# Nanobody replacements against a Bradyrhizobium response regulatory domain

The target was a response regulatory domain-containing protein from Bradyrhizobium, possibly a single domain of it. The binder was a 117-residue nanobody. Residues are numbered sequentially along each chain, not by an antibody scheme.

Target sequence: MRNELLVIEDADVHLSILRKIAAQAGFNTTGVTSVDAAYDVLQNRHFDCVTLDLSLGERSGTEVLDRLALLKFRGPVLIISASEEDALSASVRIGNFLDLNVYPPFAKPIDLTLLRQTLKQIAQGTDRQRLVRAAGW

Starting nanobody: QVQLVESGGGLVQSGDSLRLSCTASGRTFRIILMGWYRQAPGKRRELVADIFTTGITNYADSVKGRFTISRDNTKDTVYLQMNSLKPEDTAVYYCNAQTLGPPGSYWGKGTQVTVSS

Modelled complex:
Amino acid sequence: MRNELLVIEDADVHLSILRKIAAQAGFNTTGVTSVDAAYDVLQNRHFDCVTLDLSLGERSGTEVLDRLALLKFRGPVLIISASEEDALSASVRIGNFLDLNVYPPFAKPIDLTLLRQTLKQIAQGTDRQRLVRAAGW
Amino acid sequence: QVQLVESGGGLVQSGDSLRLSCTASGRTFRIILMGWYRQAPGKRRELVADIFTTGITNYADSVKGRFTISRDNTKDTVYLQMNSLKPEDTAVYYCNAQTLGPPGSYWGKGTQVTVSS
């Protein structure tokens, strides 16, 4: 697998489920459970896509959005939250304000079929983008 | 570290206006979005309006055309002008600020707005 997914989620059970769904969509998954761990891996490794749970204990997922923007991350960002629709909308608007590629968010409980389909489309699009860049287009 | 202080709430008659203000103090992190949420008894908290530092605004459908949000970036203050108030606008109004540093989100203690018919 050549597509790399970063999963930022503090619940081990949710992380295990996301790993399985991502593998079915053609992603190799790295899971982290904290904002600080996310900072470390984002500095040191390449990722094609990020899934971000907004609730990371006492820390907010907006810190991760800021870091992604500082690193000029251009891949898809999938926001996952138990939050109400209005709070999900605010997080998407913040991501767009930061020039991130924020996808329509996933409310918990996550529709796993939709998530798998979304990740498959991302993997296919990422492969096409790599082919275009390699061809000089 | 950021504290939000709301003011301007009160008891008014239907059709009246109120202006809420919210000032952020102790700021050590960049605030990128400020706004107002409200919660009526027995209901969930809902967005009323918010505004980015750039001036981009967003409103709940129920308040469009009646409420106007604005901000003074030099004072870290956001205002909510509430015109043509209705009894269904009765709620505790909470200021919210989103920052790009820990903890990412701050809430005020709320200010009561009561609109009698």

The target's site comprised helical residues T62, E63, D66, D86, A87, A90, R93, I94, F97 and L98, and loop residues E58, R59, S60 and E84. All structures and outcomes here were computed, and none was verified by experiment. Each mutant was made from, and compared with, the incumbent, the leading design at that point.

## 1. D50N

With D50N in CDR2, the binder was predicted to bind far less avidly. D50 had formed a salt bridge with the target's R93, and the mutant could not be placed reliably. Asparagine has a similar shape but no charge, suggesting that the charge mattered.

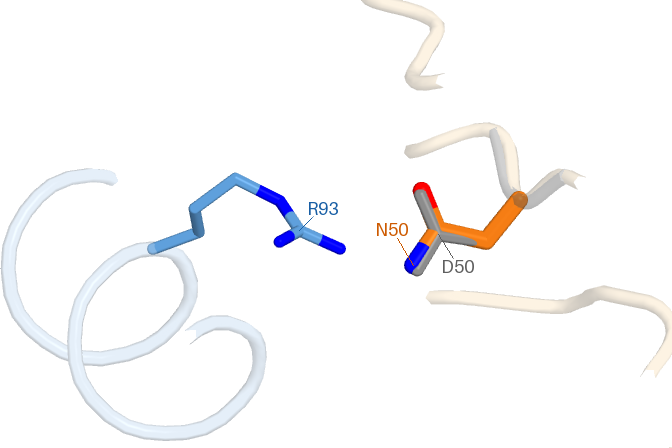
D50N laid onto the earlier pose near target R93, with the old side chain gray, the new one orange and target residues blue. In every panel, a dashed line is a polar contact in that particular model; the text follows the consensus of the predictions, so the two can differ.

## 2. L33I and F52Q

Together, L33I in CDR1 and F52Q in CDR2 sharply lowered predicted affinity. L33 had rested against the target's I94, and F52 against R93, I94 and F97. No dependable binding arrangement emerged. Trading an aromatic ring for a polar amide was a plausible cause, though neither replacement was tested alone.

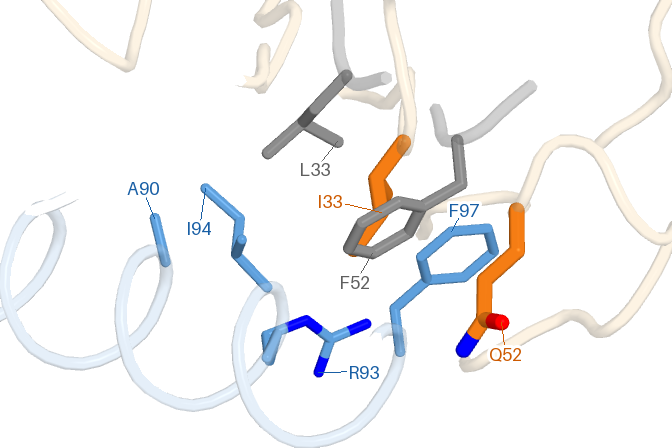
F52Q and L33I with target A90, R93, I94 and F97.

## 3. P103R

The P103R mutant, altered in CDR3, was expected to be much better able to bind and became the incumbent. Like proline, arginine only grazed the target's S60, but the neighboring binder residue P102 gained a backbone-to-backbone hydrogen bond with S60. Removing one of two consecutive prolines may have let the loop settle.

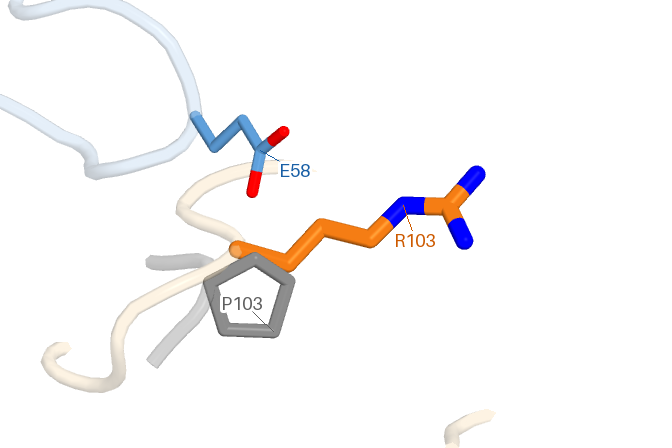
P103R with target E58.

## 4. I32L and Q98H

The prediction for I32L in CDR1 with Q98H in CDR3 was much weaker binding. I32 had touched the target's I94 and F97, whereas leucine reached only F97. Histidine kept glutamine's contact with I94, but the binder's T99 lost its backbone hydrogen bond to target T62. Either replacement could have disturbed the fit.

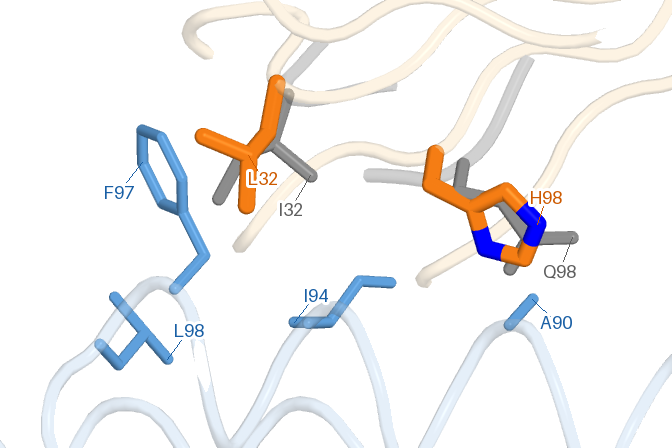
I32L and Q98H with target A90, I94, F97 and L98.

## 5. F52P and R103L

Compared with the incumbent, the binder carrying F52P and R103L showed a large loss of computed affinity. Its position on the target was uncertain. Proline removed the ring lying against target R93, I94 and F97 and may have distorted CDR2. Any cost of replacing R103, which only skimmed target S60, could not be separated out.

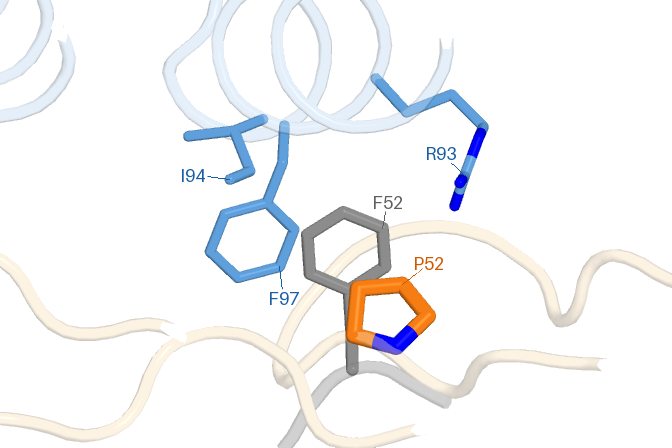
F52P laid onto the earlier pose beside target R93, I94 and F97.

## 6. I32H and D50A

Where I32H and D50A were made, modelled affinity fell steeply. No credible complex was found. Alanine could not sustain the salt bridge to target R93, and histidine put a polar ring where isoleucine had met the target's greasy I94 and F97.

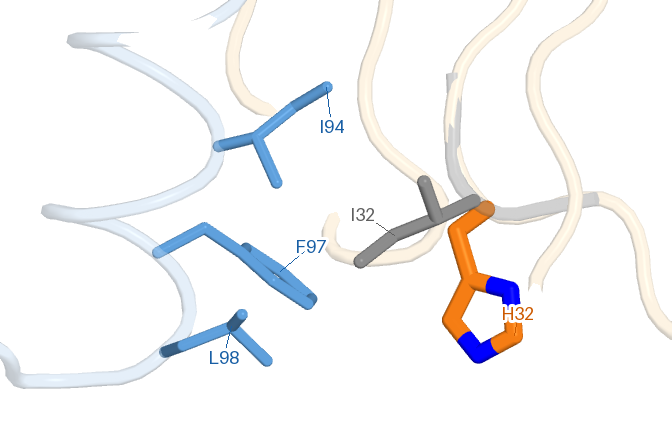
I32H laid onto the earlier pose beside target I94, F97 and L98.

## 7. D50Y

With D50Y, the binder was expected to bind far less avidly. Again no reliable placement emerged. Both a small amide and a large aromatic had now fared badly here on their own, pointing to the lost charge opposite target R93 as the common cause.

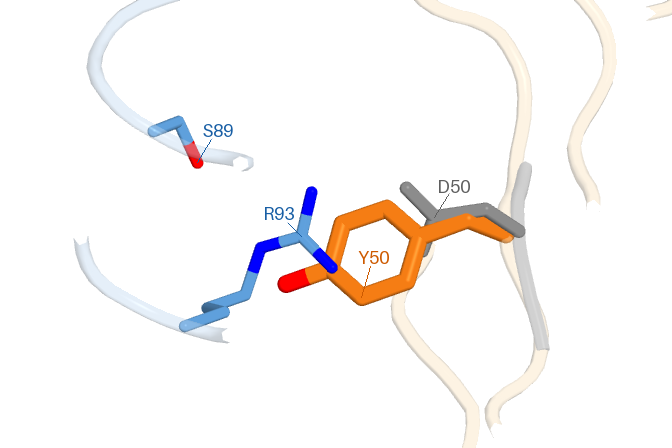
D50Y laid onto the earlier pose near target S89 and R93.

## 8. T54N and Q98Y

T54N in CDR2 with Q98Y raised predicted affinity, and both were carried forward. Asparagine lay against the target's F97, as threonine had. Tyrosine kept glutamine's contact with target I94 and also reached A90. Broader cover of this nonpolar patch may have helped, although the gain belonged to the pair.

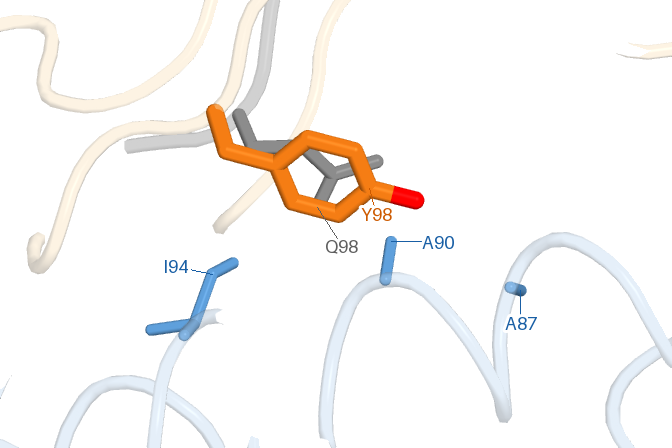
Q98Y with target A87, A90 and I94.

## 9. N54D and P102N

The mutant with N54D and P102N was predicted to be much less able to bind. Residue 54 still met the target's F97, though now with a charge against the ring. Unlike proline, N102 made no backbone hydrogen bond to target S60, and only brushed R59 and E63. A new salt bridge from binder R30 to target D66 evidently did not compensate.

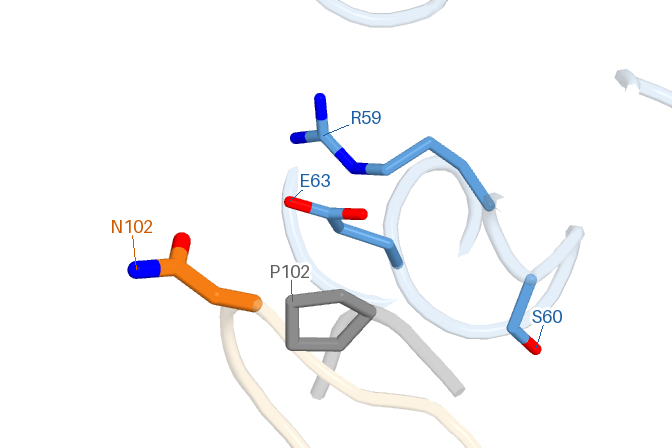
P102N with target R59, S60 and E63.

## 10. N54I

N54I was expected to weaken binding greatly. Isoleucine contacted the target's F97 just as asparagine had, so the contacts did not explain the loss. An aromatic neighbor was no guarantee that a greasier side chain would help.

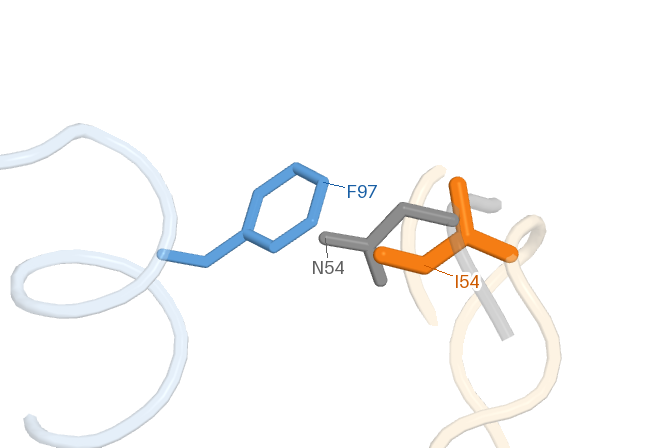
N54I with target F97.

## 11. P102I

The binder carrying P102I showed a loss of computed affinity. Proline had leaned on the target's E63 and hydrogen-bonded through its backbone to S60. Isoleucine gave up both and lay against R59. Proline's ring may have held the loop in a suitable shape.

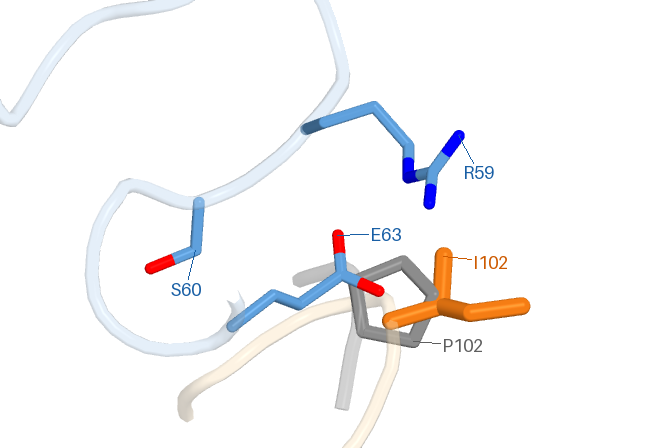
P102I with target R59, S60 and E63.

## 12. N58D and P102L

Where N58D in CDR2 and P102L were made, modelled affinity dropped sharply. D58 turned a faint contact with the target's R93 into a salt bridge, and binder R30 paired with target D66. However, L102 lost the bond to target S60 and scarcely reached E63, while binder Y98 left target A90. The added charge pairs apparently could not offset the poorer CDR3 fit.

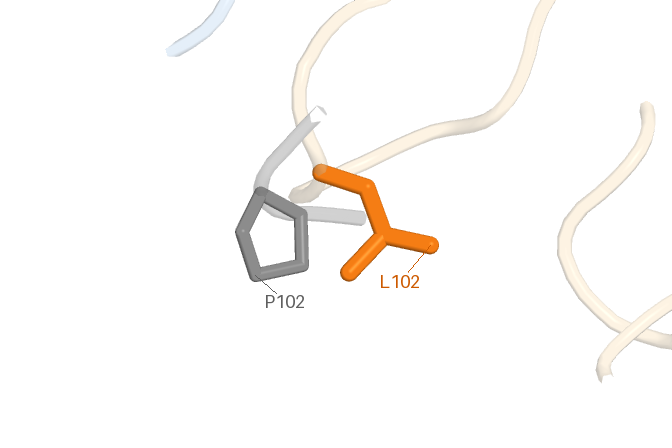
P102L with the old binder laid onto the new pose, and no target residue near enough to draw.

## 13. P102L

With P102L alone, the binder was predicted to bind far less avidly. Leucine rested on the target's R59, losing proline's bond to S60 and contact with E63. This replacement could therefore have accounted for the previous result without N58D.

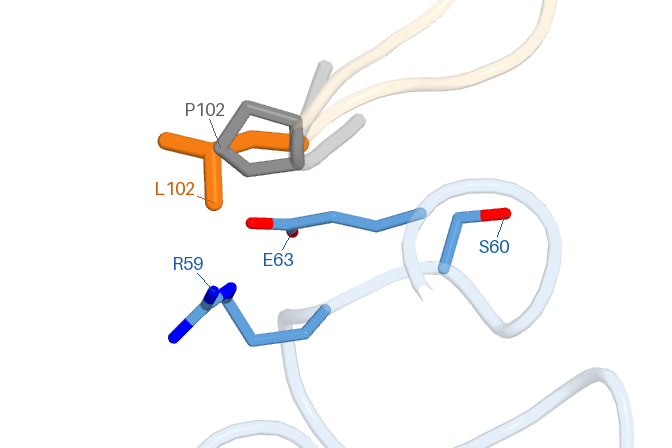
P102L with target R59, S60 and E63.

## 14. N58D and G104N

N58D with G104N in CDR3 greatly lowered predicted affinity. This time residue 58 stayed marginal to the target's R93. N104 hydrogen-bonded to target S60 and T62, which glycine had only skimmed, but binder L33 lost contact with target I94. The polar gains may have come at the expense of hydrophobic fit.

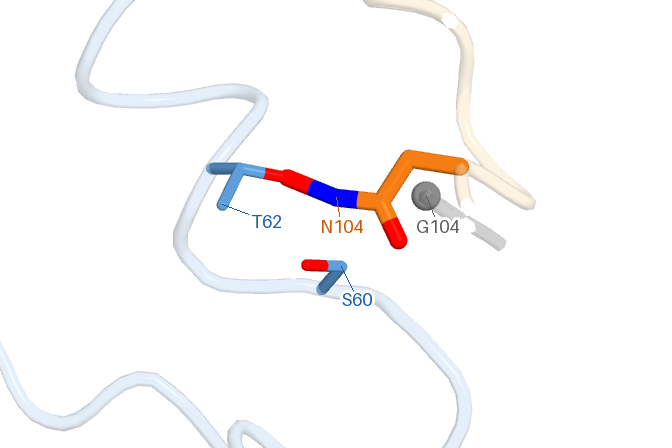
G104N with target S60 and T62.

## 15. F52W

The F52W mutant was expected to be far less able to bind. It had no convincing position on the target. Phenylalanine had fitted against target R93, I94 and F97, and tryptophan was probably too bulky, so aromatic character alone seemed insufficient.

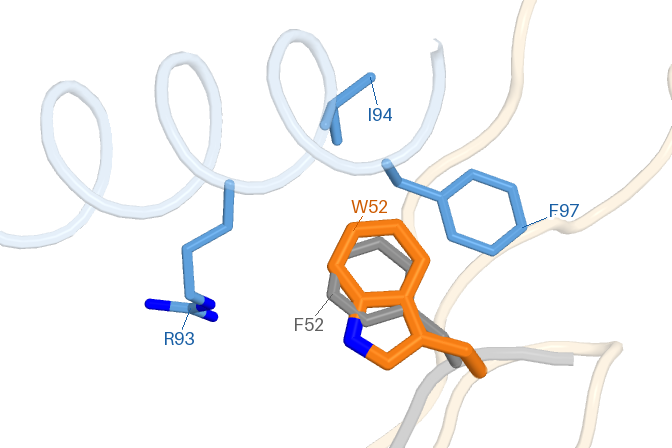
F52W with target R93, I94 and F97.

## 16. Y98D and G101S

The prediction for Y98D with G101S in CDR3 was much weaker binding. How the mutant would sit remained unresolved. Aspartate put a charge where tyrosine had covered the target's nonpolar A90 and I94. Serine may also have constrained the loop where glycine had passed lightly over target S60, T62 and E63.

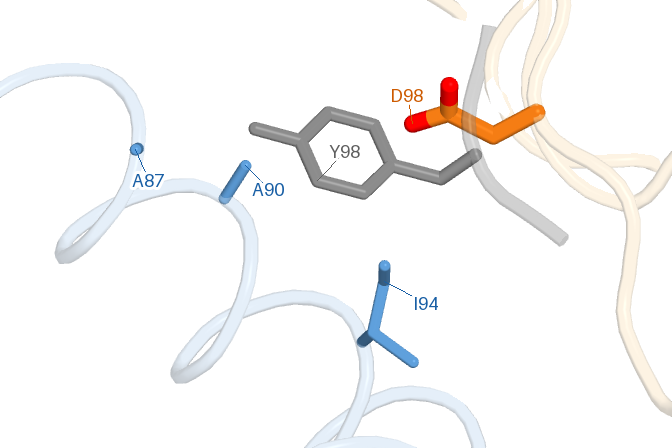
Y98D with target A87, A90 and I94.

## 17. N58T and P102V

The binder carrying N58T and P102V showed a loss of computed affinity. T58 moved into firmer contact with the target's R93 and hydrogen-bonded to it, and binder R30 bridged to target D66. V102 kept the backbone bond to target S60 but exchanged E63 for R59. That bond may thus have been only part of proline's contribution.

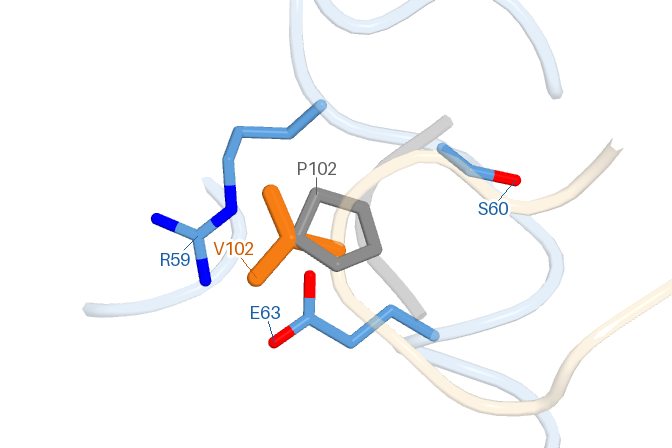
P102V with target R59, S60 and E63.

## 18. F29D and I32V

Where F29D and I32V were made in CDR1, modelled affinity climbed, and both were kept. Residue 29 had no lasting target contact before or after. The smaller valine preserved contact with target I94 and F97, while binder R30 gained the salt bridge to target D66. CDR1 may have shifted favorably, but neither replacement could be credited alone.

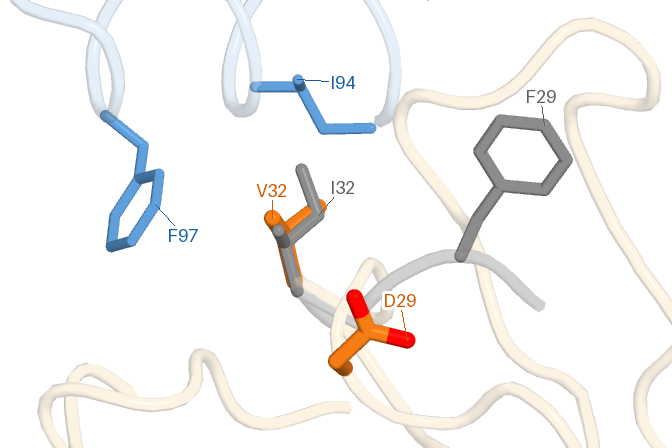
I32V and F29D with target I94 and F97.

## The final design

The best design carried F29D, I32V, T54N, Q98Y and P103R. It was predicted to bind far better than the starting nanobody, with a confidently modelled interface.

Final sequence: QVQLVESGGGLVQSGDSLRLSCTASGRTDRIVLMGWYRQAPGKRRELVADIFTNGITNYADSVKGRFTISRDNTKDTVYLQMNSLKPEDTAVYYCNAYTLGPRGSYWGKGTQVTVSS

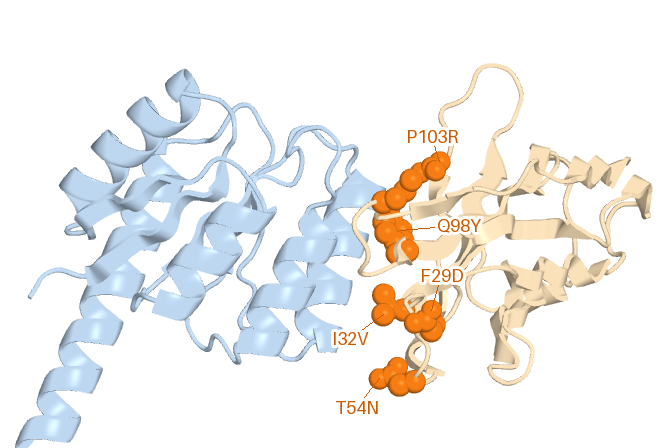
The whole final complex, with the target pale blue, the binder pale orange and side chains that differ from the start as orange spheres.

## What the target wanted

The predictions favored close hydrophobic cover of the target's A90, I94 and F97. The binder supplied it with valine at 32, leucine at 33, phenylalanine at 52 and tyrosine at 98, with a small polar asparagine alongside at 54. Aspartate was preferred at 50, opposite target R93.

In CDR3, the predictions favored proline at 102, its backbone bonded to target S60, followed by arginine rather than another proline. Binder T99 bonded to target T62, and L100 met D66 and L98. Framework residues Y37 and L47 contacted target D86, though they were never varied.

The changes to avoid were removing the charge at 50, enlarging or discarding the ring at 52, placing isoleucine at 54 and replacing P102. Extra polar contacts, including the bridge from binder R30 to target D66, appeared in several mutants predicted to bind worse, and seemed worthwhile only when the existing fit survived.